# A nanobody against a cupin domain protein

## The starting design

The target is an (S)-ureidoglycine aminohydrolase cupin domain-containing protein from Alphaproteobacteria, and the binder is a nanobody.

Target sequence: MATPSIVSFDSVSPEREESLPAAEKLISGTPHQLTENIYEGASGKFFTGFWSSDIGKWHVNYDGEEEFCHILEGEIILTSTEGEAQEFRAGDRFVVPAGFTGTWETVVPCKKLYVISLVG

Starting nanobody: QVQLQESGGGLVQAGGSLRLSCKASGILLSIYPVTWYRQAPGKERELVALITSGGRTNTVDSVKGRFTISRDNVQNTVYLEMNNLKPEDTAVYYCNALHIGQLDKYWGQGTQVTVSS

Here is the predicted structure of the unmutated complex.
């Protein structure tokens, strides 16, 4: 068994996928999303890459996922279903734990570096 | 608007073969991981096989060598080729896709596979 090679982000030319939040989750705006997934682990449970969003707000439910986010550009607000809100902007880093339910709002068009791990 | 449609199930004798299909609309299966699950009566849903966005495949030990997962990017369809079927493979088979950009999981309605002895 050979040791797997280290994957540099610079050595990957990822597919760019455009999307919108699912229509039933959209609250406001037309937040066009762009995803560039750089690496997917062999287990199918680990993902890292870049994601961006235009201004808008939508429901999110981290059902079996946890996510590290590093905001590279822009400004967002995450609000829990219990009404607790936190604002993050360029330079901020945070984790959305599995089980989080609430809303993501992009206030200033944003870009993030993400790491997503599937739990369970 | 994302929809997954399984097809290809049915009744087959032990030792037989079936090919299941999972056709998608509203999501490109080529760039996200796709997993086949199955659920036998009275049992928990279990993973059977997966294909990563890069085309790497993995199957559970109980079906290794008998089941093969593959993807047709032109048809936006993922397949599960099932050979040498056994009665214990009897279950409803579901496909699942994770849309990374939306962080949503999508499930098909399931297709029944029944293997008689």
């Amino acid at each position: 068994m050979a040791t797997p090679s280290i994957v540099s982000f610079d050595s990957v030319s990822p597919e760019r996928e455009e999307s919108l939040p699912a229509a039933e989750k959209l609250i406001s705006g037309t937040p066009h999303q762009l995803t560039e997934n750089i690496y997917e682990g062999a287990s199918g449970k680990f993902f890292t890459g870049f994601w961006s969003s235009d201004i808008g707000k939508w429901h999110v439910n981290y059902d079996g996922e946890e996510e590290f986010c590093h905001i590279l550009e822009g400004e967002i607000i995450l609000t829990s279903t219990e009404g607790e809100a936190q604002e993050f902007r360029a330079g901020d880093r945070f984790v959305v734990p599995a089980g989080f339910t609430g809303t993501w709002e992009t206030v200033v068009p944003c870009k993030k570096l993400y790491v997503i791990s599937l739990v369970g | 608007q994302v929809q997954l449609q399984e097809s290809g199930g049915g009744l087959v004798q032990a030792g037989g073969s079936l090919r299941l299909s999972c056709k998608a609309s509203g999501i490109l299966l080529s760039i996200y991981p796709v997993t086949w699950y199955r659920q036998a009566p009275g049992k928990e849903r279990e993973l059977v096989a997966l294909i990563t966005s890069g085309g790497r495949t993995n199957t559970v030990d109980s079906v290794k060598g008998r089941f093969t997962i593959s993807r047709d990017n032109v048809q936006n369809t993922v397949y599960l080729e099932m050979n040498n079927l056994k009665p214990e493979d009897t279950a409803v088979y579901y496909c699942n896709a994770l849309h990374i950009g939306q962080l949503d999981k999508y499930w098909g309605q399931g297709t029944q596979v029944t293997v008689s002895s």

All structures and binding changes here are computed, and none has been checked by measurement. Numbering runs sequentially along each chain and follows no antibody scheme.

The nanobody's CDR3 loop lies across the target's strands. Its L98, I100 and L103 meet a largely hydrophobic surface of target F47, Y62, Y114, I116 and L118, while its D104 forms a salt bridge with target K25. CDR1 reaches target E15, E17, E40 and F47, and CDR2 sits by target E40 and A42.

## CDR3 and the edge of CDR2

The first variant pairs Q102Y with K105N in CDR3 and is predicted to leave binding about unchanged. Q102 hydrogen-bonds to the backbone of target L20, whereas the tyrosine rests against target Q33 and makes a backbone hydrogen bond with target W58. N105 keeps the lysine's bond to the backbone of target D63. The pose shifts, with gains and losses that may cancel, and the starting design stays.

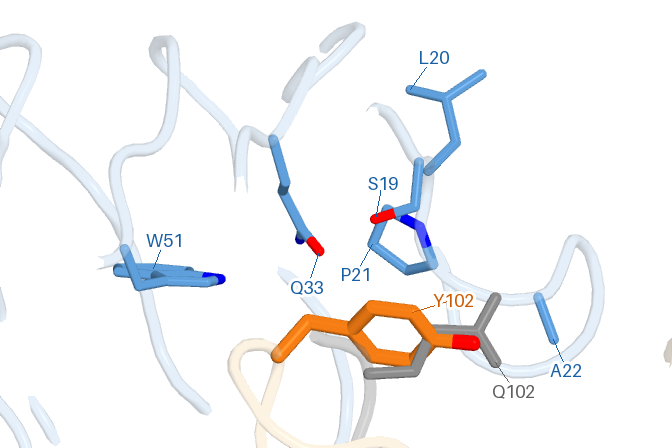
Q102Y near target L20, P21 and Q33, with the old side chain gray, the new one orange and target residues blue. Throughout, dashed lines are the polar contacts of just the one model drawn; a bond that most other predictions lack is treated as absent in the text.

L103K, also in CDR3, is predicted to destabilize the complex. The leucine lies against target Y62 and I116, and a charge is plausibly unwelcome there. The variant cannot be placed reliably, so its contacts are unknown.

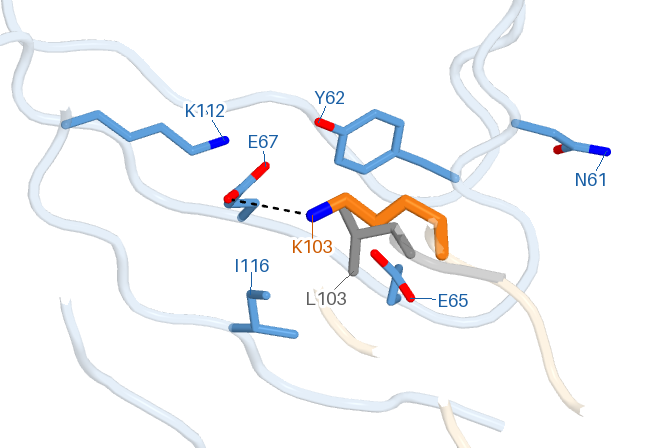
L103K near target Y62, E67, K112 and I116.

In CDR2, R56I is predicted to boost binding. The arginine touches target A42 without forming a salt bridge, and the isoleucine leans on target E40 instead. The pose shifts so that binder L50 meets target K45 and binder T52 hydrogen-bonds to target E40. The compact side chain may let CDR2 seat better, and this variant becomes the best design so far.

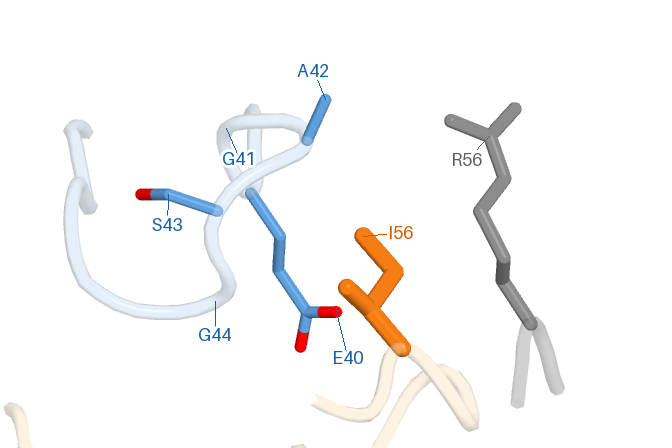
R56I beside the target stretch from E40 to G44.

With L98T in CDR3, the nanobody is predicted to bind worse. The leucine grazes target E65 and L118, and the threonine only E65. Binder K105 also loses its salt bridge to target D63, so the cost may be partly indirect.

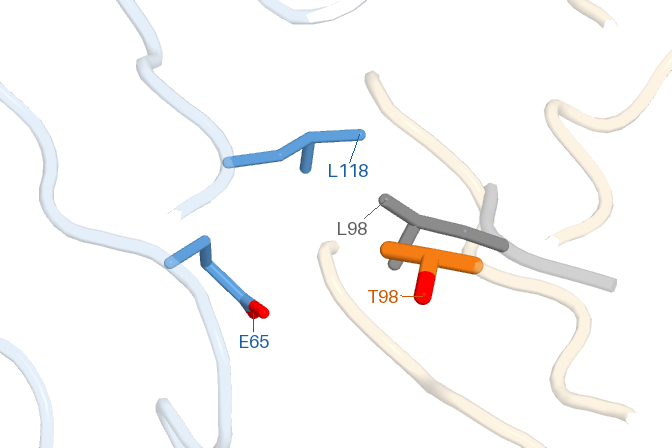
L98T with target E65 and L118.

## Around binder position 101 and along CDR2

Combining I31N in CDR1 with G101N in CDR3 is predicted to diminish binding sharply. N31 only brushes target E17, where the isoleucine made firmer contact. N101 keeps the glycine's backbone hydrogen bond to target W51 and adds hydrogen bonds to target E17 and T35. These contacts do not explain so large a drop, and neither mutation can be blamed alone.

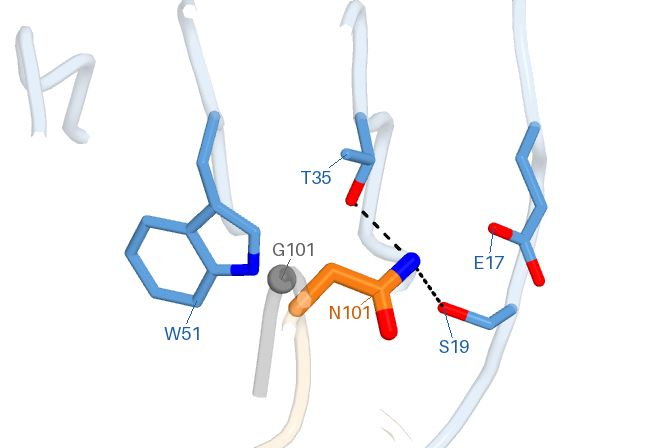
G101N among target E17, S19, T35 and W51.

L50S in CDR2 is predicted to destabilize the complex. The leucine covers target G44 and K45, while the serine makes no lasting contact. The pose shifts and binder T52 loses its hydrogen bond to target E40, suggesting that the leucine helps hold CDR2 in place.

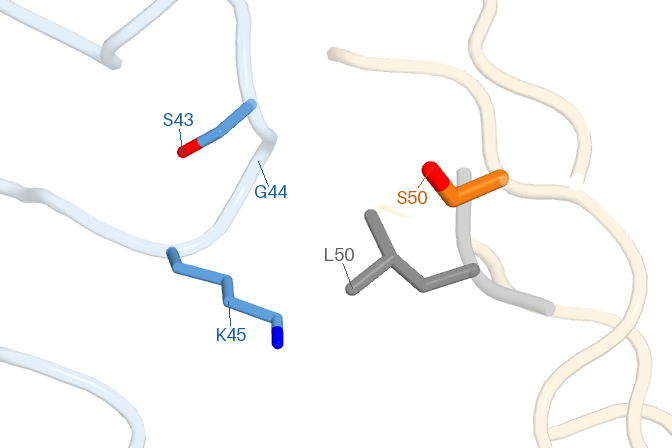
L50S beside target S43, G44 and K45.

The G101V variant is predicted to bind worse. Valine touches target T35, W51 and Y114, but the backbone hydrogen bond to W51 disappears and neighboring binder I100 loses target Y114. The added side chain seems to disturb the loop's fit.

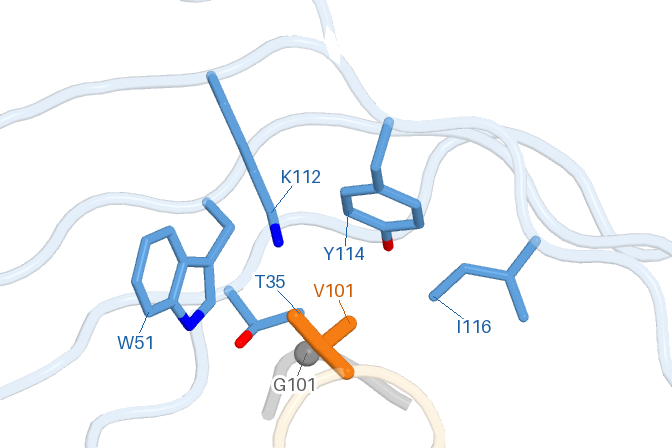
G101V near target T35, W51 and Y114.

G101L is likewise predicted to diminish binding. Leucine reaches the same target residues plus I116 and again lacks the backbone bond. The pose shifts, and binder L50 and T52 lose contacts. Since asparagine kept that bond, the common problem may be the bulk of a side chain or the loss of glycine's flexibility.

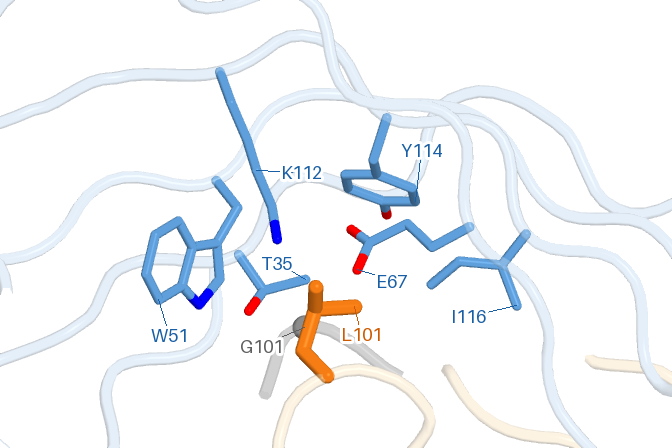
G101L near target T35, W51, Y114 and I116.

Together, T52S and G54R in CDR2 are predicted to destabilize the complex. Serine keeps the hydrogen bond to target E40 but gives up the threonine's close fit against target E40, G44 and F47. R54 trades the glycine's backbone hydrogen bond to E40 for a salt bridge. The new charge pair apparently does not offset the losses, though the two effects cannot be separated.

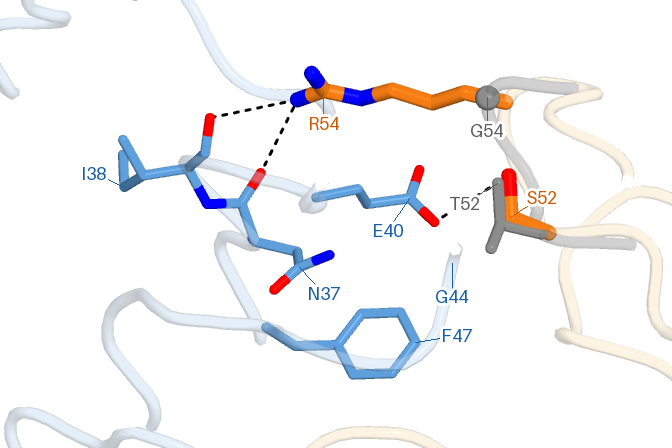
T52S and G54R around target E40, G44 and F47.

The CDR3 pair G101A and Q102L is predicted to diminish binding. Alanine touches target T35 and W51 without the glycine's backbone bond, and leucine extends the glutamine's contact with target Q33 to P21 and W58. Even a methyl group may be too much at binder position 101, but the leucine could also contribute. R56I remains the only mutation carried forward.

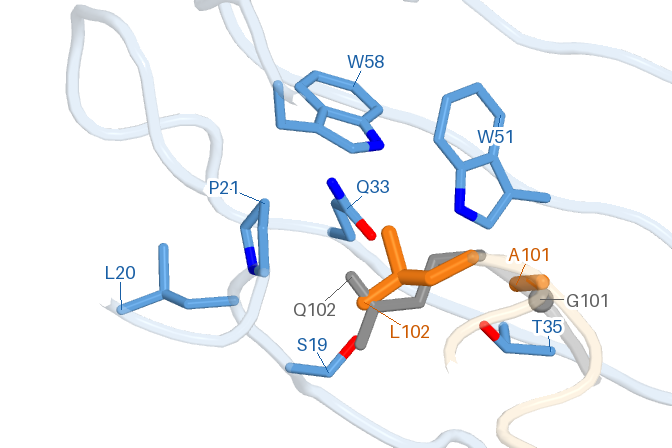
G101A and Q102L near target P21, Q33, T35, W51 and W58.

## Binder positions 103 to 105 and the CDR1 and CDR2 turns

K105R in CDR3 is predicted to stabilize the complex greatly. The lysine forms salt bridges with target D63 and E65 and a hydrogen bond to the backbone of target N61. Arginine keeps the E65 bridge, bonds to the D63 backbone and lies along target D63, G64 and E65. Its broad, flat guanidinium group probably suits this acidic turn better. This is now the best design so far.

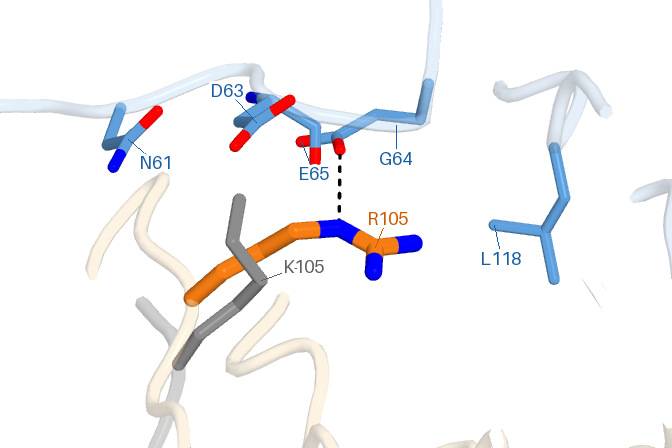
K105R beside target N61, D63, G64 and E65.

A variant with S30R in CDR1 and L103K is predicted to bind much worse. R30 gains a salt bridge to target E15, where serine had no consistent contact. L103 by now nestles among target W51, W58, V60, Y62 and W104. The lysine loses the tryptophans and pairs with target E67, but comes close to the like charge of target K112. Lost hydrophobic contact is a plausible cause, although this pair cannot establish it.

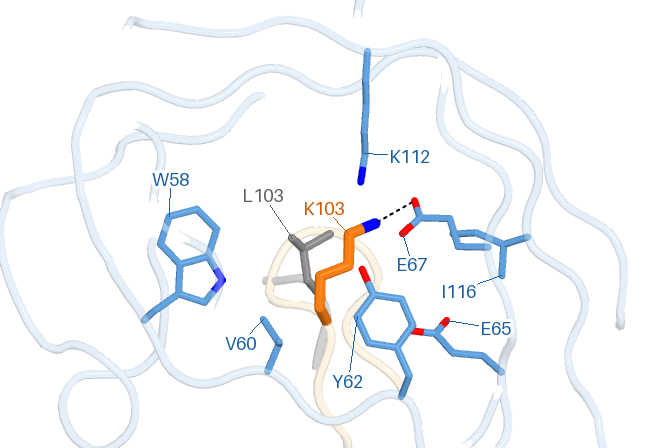
L103K among target W58, V60, Y62, E67 and K112.

G54D in CDR2 with D104E in CDR3 is predicted to destabilize the complex severely. E104 retains the salt bridge to target K25. D54 loses the glycine's backbone bond to target E40 and finds no replacement, and the pose shifts. Repulsion from E40 is possible, but so is strain from the longer glutamate.

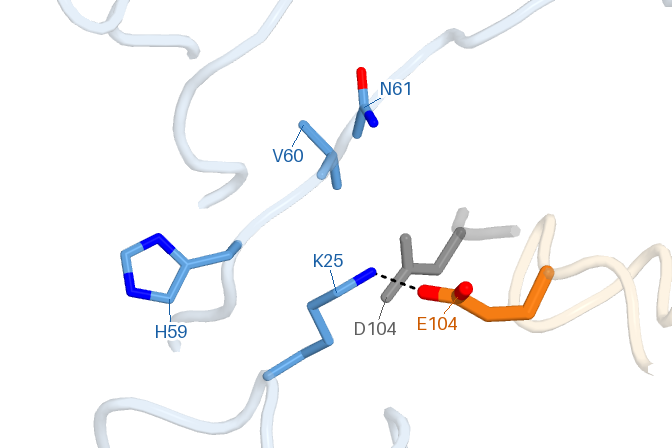
D104E near target K25, H59 and N61.

S53P in CDR2 is predicted to diminish binding. Serine hydrogen-bonds to target E40, whereas proline has no donor and only skims that residue. The missing bond may be the cost in this setting.

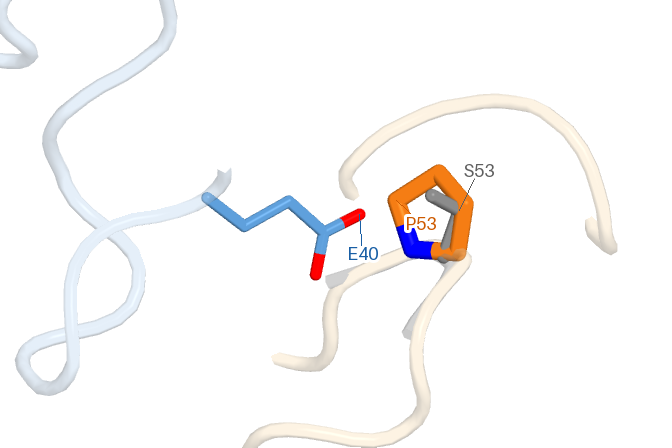
S53P beside target E40.

L103K alone, on the design carrying R56I and K105R, is predicted to bind far worse. Lysine keeps the backbone pairing with target N61 and gains the salt bridge to target E67, but again loses the target tryptophans and approaches target K112. This mutation is enough for a large drop without S30R.

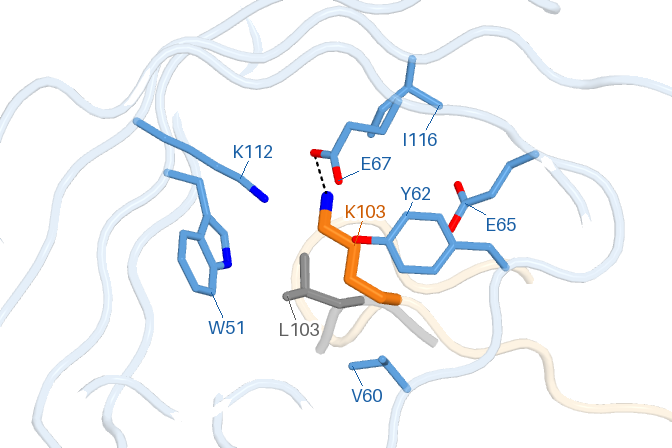
L103K near target W51, V60, Y62, E67 and K112.

L103N is predicted to destabilize the complex greatly. Asparagine hydrogen-bonds to target Y62 and K112 but loses most of the leucine's hydrophobic contacts and its backbone pairing with target N61. Because asparagine is neutral, charge alone cannot explain this position, which appears to need a nonpolar side chain.

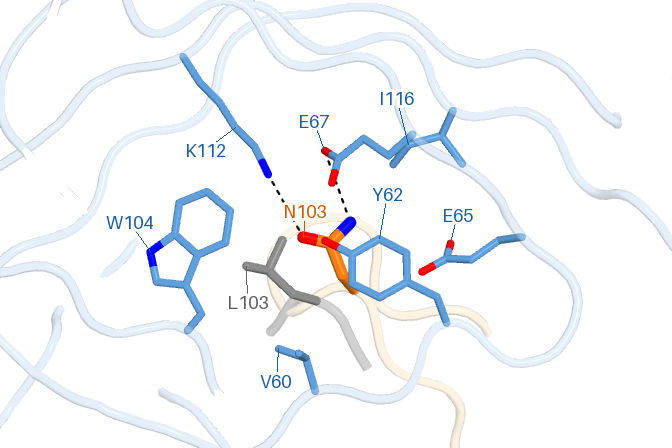
L103N near target V60, Y62, W104 and K112.

## CDR1 and CDR2 against target E17 and E40

Pairing I31R in CDR1 with S53P is predicted to boost binding. Arginine settles against target E17, which the isoleucine by now only grazes, while proline again gives up the hydrogen bond to target E40. Since S53P alone was unfavorable, the gain probably depends on I31R, alone or through the combination. A positive charge may suit this acidic patch, though no salt bridge appears. Both mutations enter the best design so far.

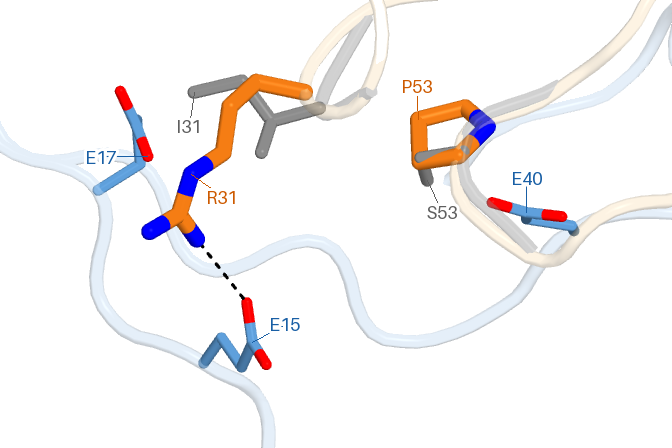
I31R and S53P with target E15, E17 and E40.

T52Y in CDR2 is predicted to diminish binding drastically. Threonine hydrogen-bonds to target E40 and fits against target G44 and F47, a space probably too tight for an aromatic ring. No dependable pose emerges for the variant, so crowding remains an inference.

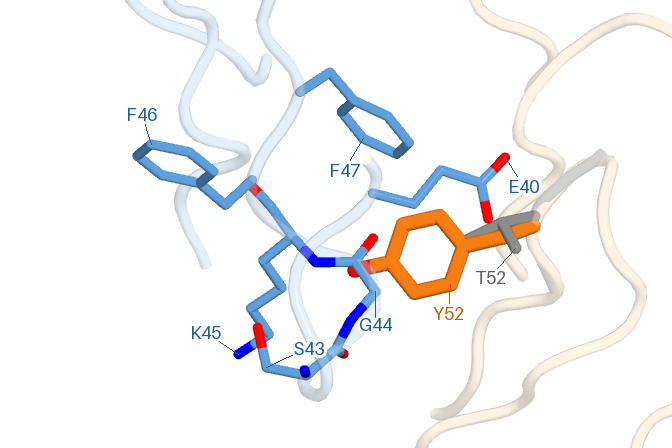
T52Y laid onto the earlier design's pose, near target E40, G44, K45 and F47.

## What this target wants from a binder

The best design overall carries I31R, S53P, R56I and K105R. It is predicted to bind far better than the start, and its interface is modelled with confidence.

Final nanobody: QVQLQESGGGLVQAGGSLRLSCKASGILLSRYPVTWYRQAPGKERELVALITPGGITNTVDSVKGRFTISRDNVQNTVYLEMNNLKPEDTAVYYCNALHIGQLDRYWGQGTQVTVSS

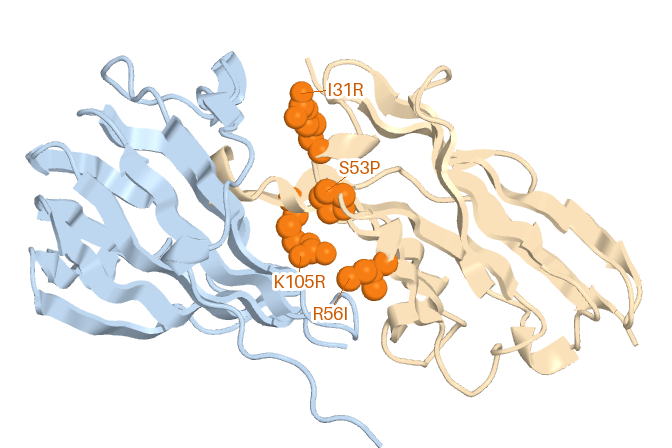
The final complex, with the target pale blue, the binder pale orange and side chains that differ from the start as orange spheres.

In CDR3, the predictions favor leucine at 103 for the target's aromatic patch, glycine at 101 for a backbone bond to target W51, and arginine at 105 along target D63 to E65. Leucine is preferred to threonine at 98. Binder I100 against target Y114 and I116, and binder D104 paired with target K25, add to this core.

In CDR2, they favor leucine at 50 over target G44 and K45, with threonine at 52 and isoleucine at 56 beside target E40. Glycine at 54 also appears suitable, though it was only replaced in double mutants. Arginine at 31 in CDR1, facing target E17, is favored in combination with proline at 53.

The predictions argue against polar or charged residues at binder position 103, side chains at 101, a bulky ring at 52 and shortening the leucine at 50. New salt bridges and hydrogen bonds are not predicted to pay off here when they come at the expense of a close fit.